Designing a minibinder against ThiH

The target is the bacterial thiamine biosynthesis protein ThiH: MAVTFFDKVLEHEQFDLQQFWSTVTDEMVIKSLNKQSLSDKDFLILLAPKGAGYLENMAQKAHKLTIQNFGKVIFLYTPMYLSNYCVNRCAYCGFNVENKFLRKTLTLEEVEMEAQVISETGLKHILVLTGESRTHANLQYLLECGQILKKYFTSITIEIYPMETEEYKELVKAGVDSITIYQETYNRTRYDAVHLSGPKKDYGFRLEAAERAGNAGMRSINIGALLGLSDWRADAFLTGLHAKYLQDNFPGVEIGISLPRLRPHKGSFQPVSISEDRDLVQTMLAFRLFLPRVGITISTRESAQFRDNLMKLGVTKMSAGSSTEVGGHSQDNKSDGQFEISDNRSVAEVRAAILNKGYQPVLKDWQYL

The starting minibinder has 76 residues: DDDEEDEEDEEFFKKHGINAGNLVDLIAKFLKKYGDYTDEELAKIVRRSFLVDDDDEELLERLKRRVKRRLKKLRR

Backbone model:
């Protein structure tokens, strides 16, 4: 019997997580922590409010697992925004079609200028982002960008609107090797409520984009939920199940998880649930214990001090020198950013912080054993 | 008596923090459309859907029984 991840989402919608969590005991948490391999139920138990009483134990285990599977290494990347045109009405997004601000798509010459500035920092991994516009940032434009970027970077990750398998295959041929695609929230009712119009309203097409990217030959897939759009414990649970599903179905592909939290932007959207720093820590530790080989990425949405403290707790990848503005690396006349950045350190400063914590900053995303 | 067993099973599920009704119905509707299934296939679906640990055989068997009864009602 074949089961898609969408089928798993539908099944878990009928499972009362709050009722289950109300029954979690200290004995259940301790039993889960003593296992060498955690089940889906063990992961759910670690995410419970009761699990918050065991963060030190979880942290010690997560640190050991991370060192065993990754070593004391932090991979660095930076975002490059190609275009901020977007046809979607997403309540939480700074690029929402109804927001009035300077919209821009980089020319190919401007893309190369951005690439030159970024490559001078020593970074070899680039995350390329667009808003969703088949008019201003179509497949052909992205393919041409890929041809330019592969001259400067050894790893090109896209974070763009979801595409068909054959479109992802074209991008792979053009030099793209990785994808980041967040479901934003796994709660279908909340997803519909925050995606008011546009192609992004199609929950299933976006949910299955990671699989299509895996089928297209992507080397790495990174997923996540934007924490705060729905109940963050539930979204964390579904994120972990999604990552496990991808690992099981694509064993040759590197799977990663990001933990973005909502940040201020030009819209008026307010999160429906708030996670504190310790809640983010609980979530990250539970991911590591559940999925020992999963990558964990923390972006500049989080403060410099918090990111530095997270290095020993299971983080494997960090952004550095970030700008969410189109042309933000090379140009004086910048667009508005997608969200507020909390860690404004340069690439050099982040590298120094990593070294100061006893970790090795790695600028390439291909380190295999 | 099926109704008496269902009541006992609901008390057992409540003790374990499980509200089985909607998910039992979903699984039974899936199995009605699927057709013939083995006991192993039913067990696999129930373990996945209800997050039943490999060593929790009593919970597994009670949930399987509940799905089979719901499926009987859906077929006639």
């Amino acid at each position: 019997m074949a089961v898609t991840f969408f089928d798993k989402v539908l099944e878990h919608e009928q499972f009362d997580l709050q009722q289950f969590w109300s029954t979690v005991t200290d004995e259940m948490v301790i039993k889960s922590l003593n296992k060498q391999s955690l089940s889906d139920k063990d992961f759910l138990i670690l995410l419970a409010p009761k699990g918050a009483g065991y963060l030190e134990n979880m942290a010690q285990k997560a640190h050991k697992l991370t060192i065993q599977n990754f070593g004391k290494v932090i991979f660095l990347y930076t975002p490059m925004y190609l275009s901020n045109y977007c046809v979607n009405r997403c309540a939480y997004c700074g690029f929402n079609v109804e927001n009035k601000f300077l919209r821009k798509t980089l020319t190919l010459e401007e893309v190369e200028m951005e690439a030159q500035v970024i490559s001078e920092t020593g970074l070899k991994h680039i995350l390329v982002l667009t808003g969703e516009s088949r008019t201003h940032a179509n497949l052909q434009y992205l393919l041409e960008c890929g041809q330019i970027l592969k001259k400067y970077f050894t790893s090109i990750t896209i974070e763009i609107y979801p595409m068909e398998t054959e479109e992802y295959k074209e991008l792979v041929k053009a030099g793209v090797d990785s994808i980041t695609i967040y479901q934003e929230t796994y709660n279908r009712t909340r997803y519909d409520a925050v995606h008011l119009s546009g192609p992004k309203k199609d929950y299933g097409f976006r949910l299955e984009a990671a699989e299509r990217a895996g089928n297209a030959g992507m080397r790495s897939i990174n997923i996540g939920a934007l924490l705060g759009l729905s109940d963050w414990r539930a979204d964390a649970f579904l994120t972990g199940l999604h990552a496990k599903y991808l690992q099981d179905n694509f064993p040759g592909v590197e799977i990663g998880i990001s933990l973005p939290r909502l940040r201020p932007h030009k819209g008026s959207f307010q999160p429906v649930s708030i996670s504190e720093d310790r809640d983010l820590v609980q979530t990250m530790l539970a991911f590591r214990l559940f999925l020992p080989r999963v990558g964990i990425t923390i972006s500049t949405r989080e403060s410099a001090q918090f990111r530095d403290n997270l290095m020993k707790l299971g983080v494997t990848k960090m952004s550095a020198g970030s700008s969410t503005e189109v042309g933000g690396h090379s140009q004086d006349n910048k667009s508005d950013g997608q969200f507020e950045i909390s860690d404004n350190r340069s690439v050099a400063e982040v590298r120094a912080a990593i070294l100061n914590k006893g970790y090795q900053p790695v600028l390439k995303d291909w380190q295999y054993l | 008596d099926d109704d008496e067993e269902d009541e006992e099973d609901e008390e057992f599920f409540k003790k374990h923090g499980i509200n089985a009704g909607n998910l039992v119905d979903l699984i039974a509707k899936f199995l009605k459309k699927y057709g013939d299934y083995t006991d192993e296939e039913l067990a696999k679906i129930v373990r996945r859907s209800f997050l039943v640990d490999d060593d929790d055989e009593e919970l597994l068997e009670r949930l399987k029984r509940r799905v089979k009864r719901r499926l009987k009602k859906l077929r006639r």

The site lies mostly near the target's N-terminus. It mixes nonpolar side chains (M1, F15, F20) with charged ones (K8, E11, K31, K41), and includes the more distant F237. All structures and outcomes here are model predictions, not experimental measurements. Each mutant alters the binder and is compared with the incumbent, the best design so far. At first that is the starting sequence, which the model cannot place confidently on the target.

What do N19G in a loop and N22Q in helix 2 do?

Result: The mutant ranks worse. One amide side chain disappears and another lengthens, but neither design docks convincingly, so contacts cannot explain the drop.

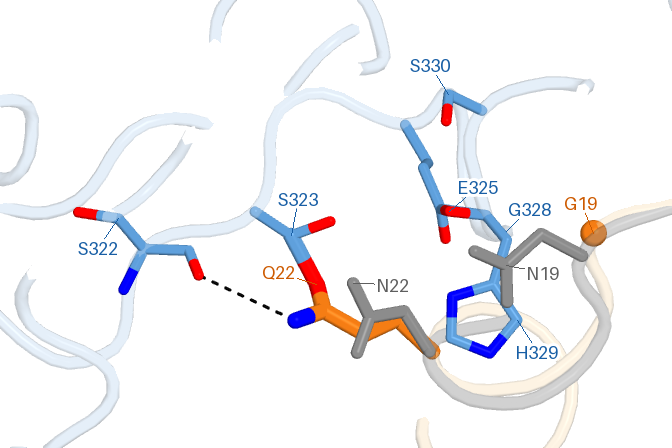
N19G and N22Q near target S322, E325 and H329 in an overlay, with old side chains gray, new ones orange and target residues blue. These views use one predicted model apiece and draw its polar contacts as dashes; the text goes by what most predictions agree on, which may be fewer bonds.

How about three loop mutations, G17W, L51D and D53Q?

Result: Computed binding goes down. The mutant adds a bulky ring and shifts a negative charge along the chain, and its placement remains uncertain.

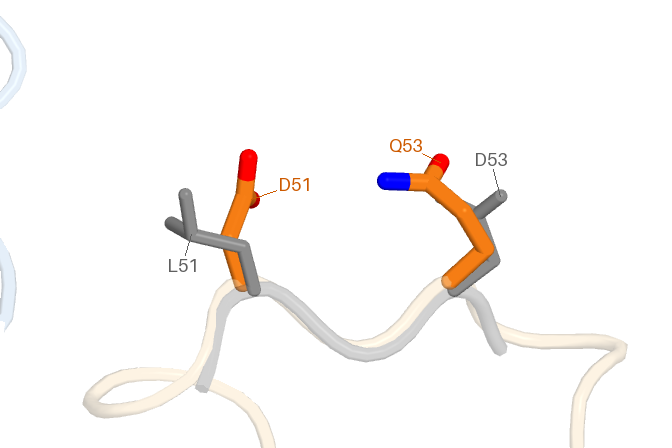
L51D and D53Q in an overlay, with no target residue close enough to draw.

What if D53Q comes with I45F and R48L in helix 3?

Result: The combination is predicted to impair binding. A greasier helix with fewer charges still yields no reliable interface, and the starting design stays.

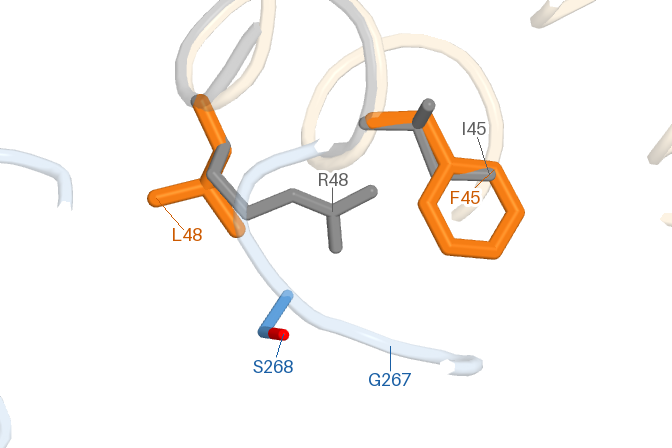
I45F and R48L in an overlay, beside target G267 and S268.

What happens with K14R in helix 1, I45A in helix 3 and L51Y in the following loop?

Result: This mutant ranks far better and becomes the incumbent. It now has a defined position on the target. Binder Y51 packs against target K8, H12, F15, D40, K41 and F237, and hydrogen bonds to K8 and H12. Binder R14 only grazes target Q19 and T23, and binder A45 just reaches target M1. Tyrosine offers a broad ring and a polar tip, which suits this mixed pocket. It is the likeliest contributor, though the three mutations are not tested separately.

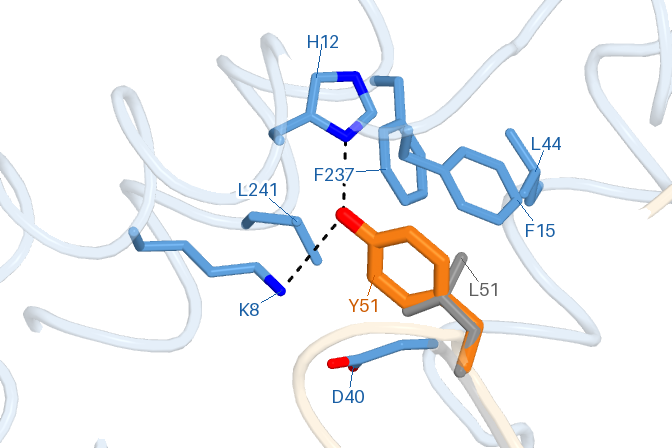
L51Y among target K8, H12, F15, D40, L44, F237 and L241.

Next, what about L26V in helix 2 with A45E and F50L in helix 3?

Result: The set is predicted to be very damaging, and the model loses its confident placement. In the incumbent, binder L26 rests on target E11 and binder F50 on target F15. Smaller side chains may loosen that packing, while A45E puts a charge near the target's nonpolar M1.

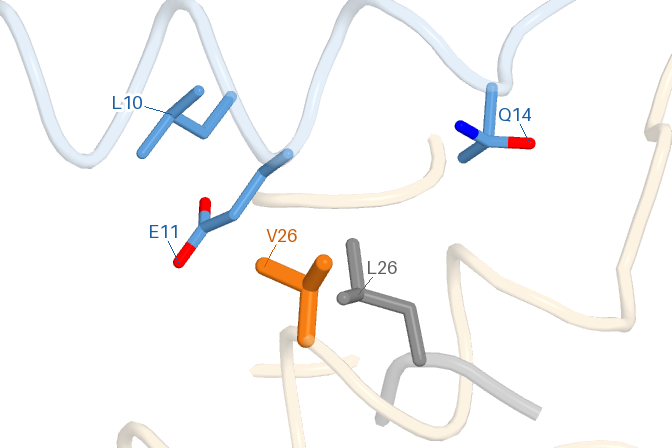
L26V with target L10, E11 and Q14.

How do H16Y, L23K and S49N, one in each of the first three helices, fare?

Result: Computed binding falls sharply, with no dependable docking. Binder H16 only brushes target F20 and T23, but binder L23 packs on target E11, Q14 and F15, and binder S49 hydrogen bonds to that same E11. Lysine may fit poorly beside a phenyl ring, and asparagine may be too large for the serine's place.

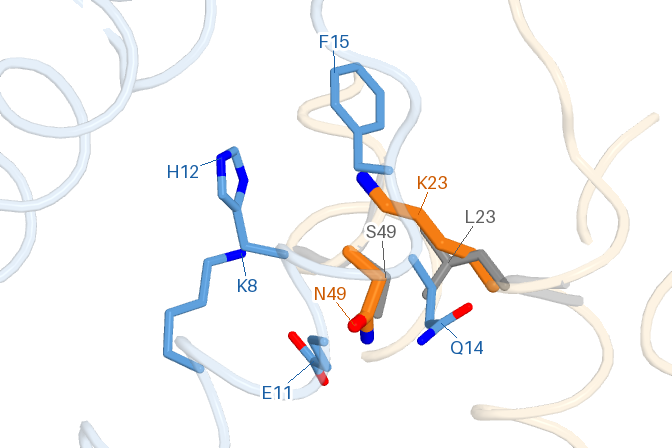
L23K and S49N in an overlay, with target K8, E11, H12, Q14 and F15.

What comes of L26F and L31K, both in helix 2?

Result: The pair is expected to reduce affinity greatly. Binder F26 packs on target Q14, where leucine touched E11. Binder L31 rested on target M1, but the lysine finds no stable partner, plausibly because a charged side chain suits methionine poorly. The interface also shifts. New hydrogen bonds form to target Q14, Q19 and T23, while binder G17, I18 and N19 lose their contacts with target F20, F15 and D16, respectively.

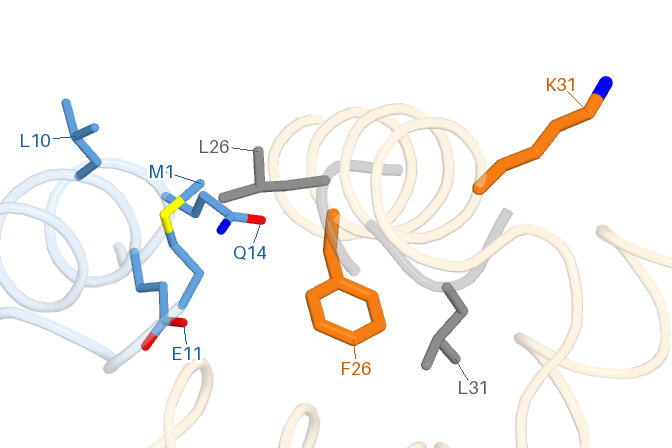
L26F and L31K with target M1, L10, E11 and Q14.

What is the effect of N22M in helix 2 with Y51I in the loop?

Result: The mutant ranks far worse and cannot be placed reliably. Binder N22 lies against target Q14 in the incumbent. Isoleucine at 51 has neither tyrosine's ring nor its hydroxyl, probably the larger loss given that residue's extensive contacts.

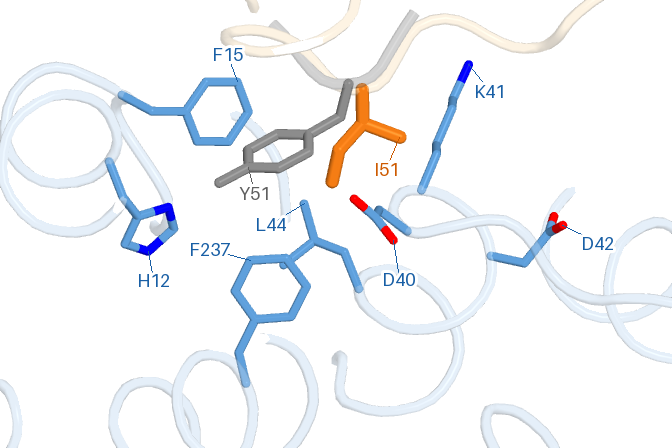
Y51I in an overlay, with target H12, F15, D40, K41 and F237.

And S49K in helix 3 with Y51F?

Result: These are predicted to impair binding severely, and the docking becomes uncertain. Phenylalanine keeps the ring but lacks a hydroxyl for hydrogen bonding in the pocket by target K8 and H12. Lysine could in principle pair with target E11, but is much longer than the serine bonded there. Either change could be responsible.

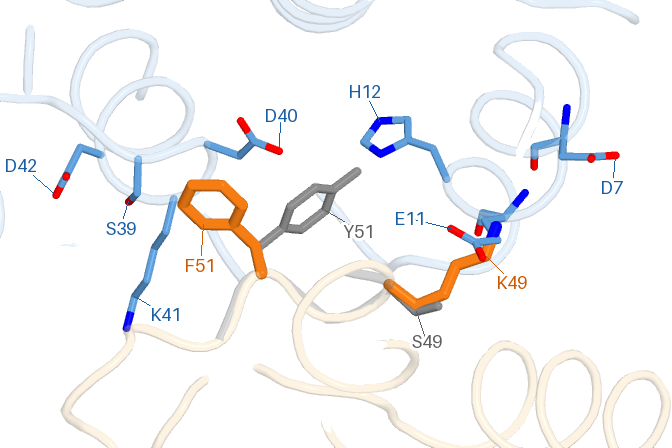
S49K and Y51F in an overlay, with target E11, H12, D40 and K41.

What do R48I in helix 3 and the loop mutations D55H and D56P bring?

Result: Computed binding drops steeply, leaving no trustworthy arrangement. In the incumbent, binder R48 forms a salt bridge with target E11, packs on V3 and makes a backbone hydrogen bond to K8. Binder D55 pairs with target K31, and binder D56 skims target K41. Removing these complementary charges is a likely cause, and proline may also distort the loop.

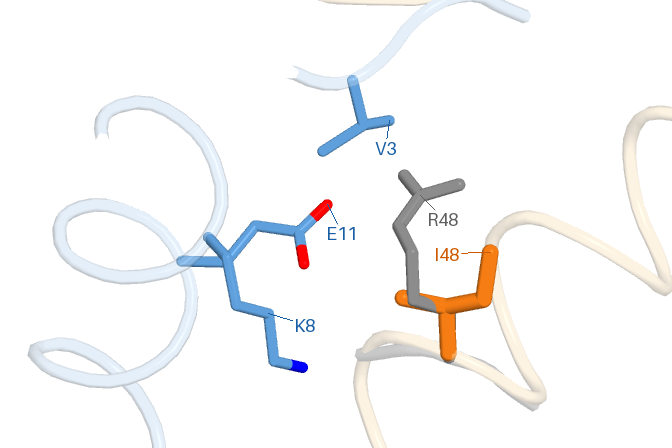
R48I in an overlay, with target V3, K8 and E11.

How does the binder respond to L31I in helix 2, F50W in helix 3 and Y51F?

Result: Affinity is expected to fall a long way, and the placement is no longer confident. The substitutions look conservative, but they reshape the side chains touching target M1 and F15 and again remove the tyrosine hydroxyl. Y51F is a shared suspect with the earlier mutant, though never tested alone.

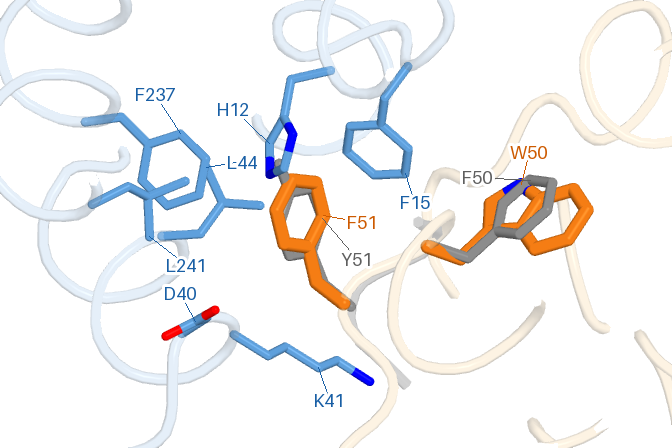
F50W and Y51F with target H12, F15, D40, K41 and F237.

What about I18L in a loop with R48N in helix 3?

Result: The mutant ranks worse, though it stays docked. Binder L18 packs on target F15 as isoleucine did. Binder N48 keeps the backbone bond to target K8 but loses the E11 salt bridge and V3 packing, suggesting that arginine's length and charge matter. Elsewhere, binder N19 and Y51 lose hydrogen bonds to target D16 and K8, respectively. Binder N22 gains one to target Q14, and Y51 reaches target L241.

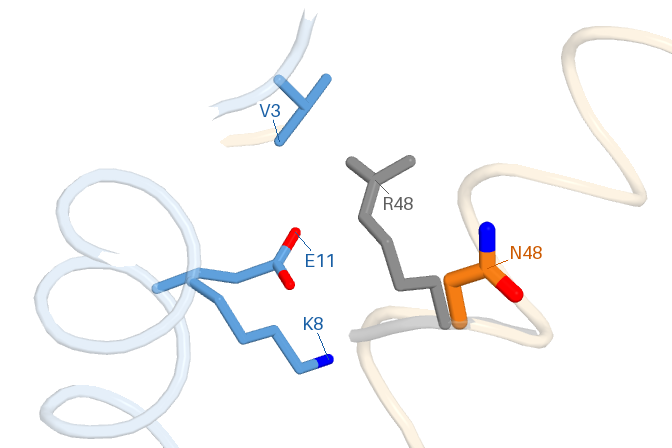
R48N with target V3, K8 and E11.

What follows from the loop mutations G17Y, N19R and D55E?

Result: They are predicted to be highly damaging, and no clear binding position survives. Binder G17 makes a backbone-to-backbone hydrogen bond with target F20, a close approach that tyrosine might obstruct. Binder N19 hydrogen bonds to target D16, and binder D55 pairs with target K31. The replacements have suitable charges for those partners, but may be too long.

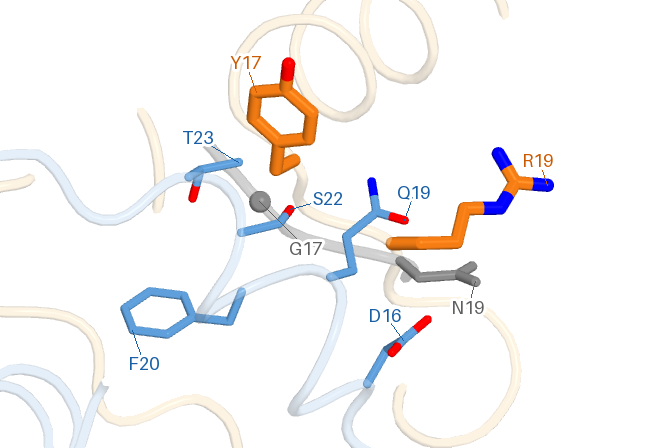
G17Y and N19R in an overlay, with target D16, Q19, F20, S22 and T23.

What happens when L26F in helix 2 comes with D56E in the loop?

Result: The pair is predicted to improve binding and becomes the incumbent. Binder F26 spreads across target L10, E11 and Q14, where leucine reached only E11. Binder E56 packs on target K41 and forms a salt bridge that the shorter aspartate did not. Binder E41 gains contact with target M1, while binder I18 and N22 stop packing on target F15 and Q14. Credit cannot be divided, but the outcome suggests that L31K was the liability in the earlier L26F mutant.

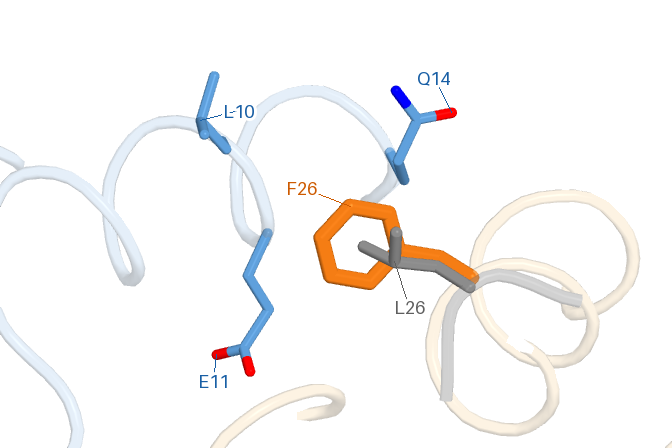
L26F with target L10, E11 and Q14.

The best design carries K14R, L26F, I45A, L51Y and D56E, has a confidently modelled interface and ranks far above the start: DDDEEDEEDEEFFRKHGINAGNLVDFIAKFLKKYGDYTDEELAKAVRRSFYVDDDEEELLERLKRRVKRRLKKLRR

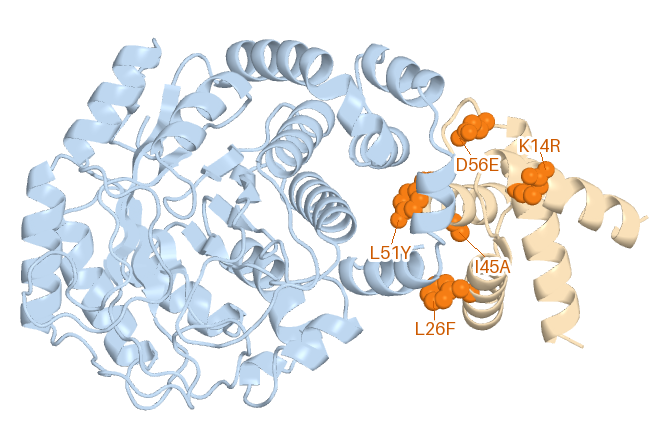
The final complex, with the target pale blue, the binder pale orange and side chains that differ from the start as orange spheres.

So what does ThiH want? The predictions favor tyrosine at binder position 51, packed among target H12, F15, K41 and F237 and hydrogen bonded to K8 and H12. They favor nonpolar packing alongside it: binder L23 and F50 on target F15, binder F26 by target L10, and binder F30, L31 and Y34 around target M1.

The favored polar contacts match in reach as well as chemistry. Binder R48 and S49 engage target E11, while binder D53, D55 and E56 pair with target K35, K31 and K41, respectively. Binder G17 and N19 hold their loop against target F20 and D16.

Since every mutant combines changes, the cautions are inferences. The predictions argue against replacing binder Y51, putting lysine at 23 or 31, removing the arginine at 48, or adding bulk at 17 or 49.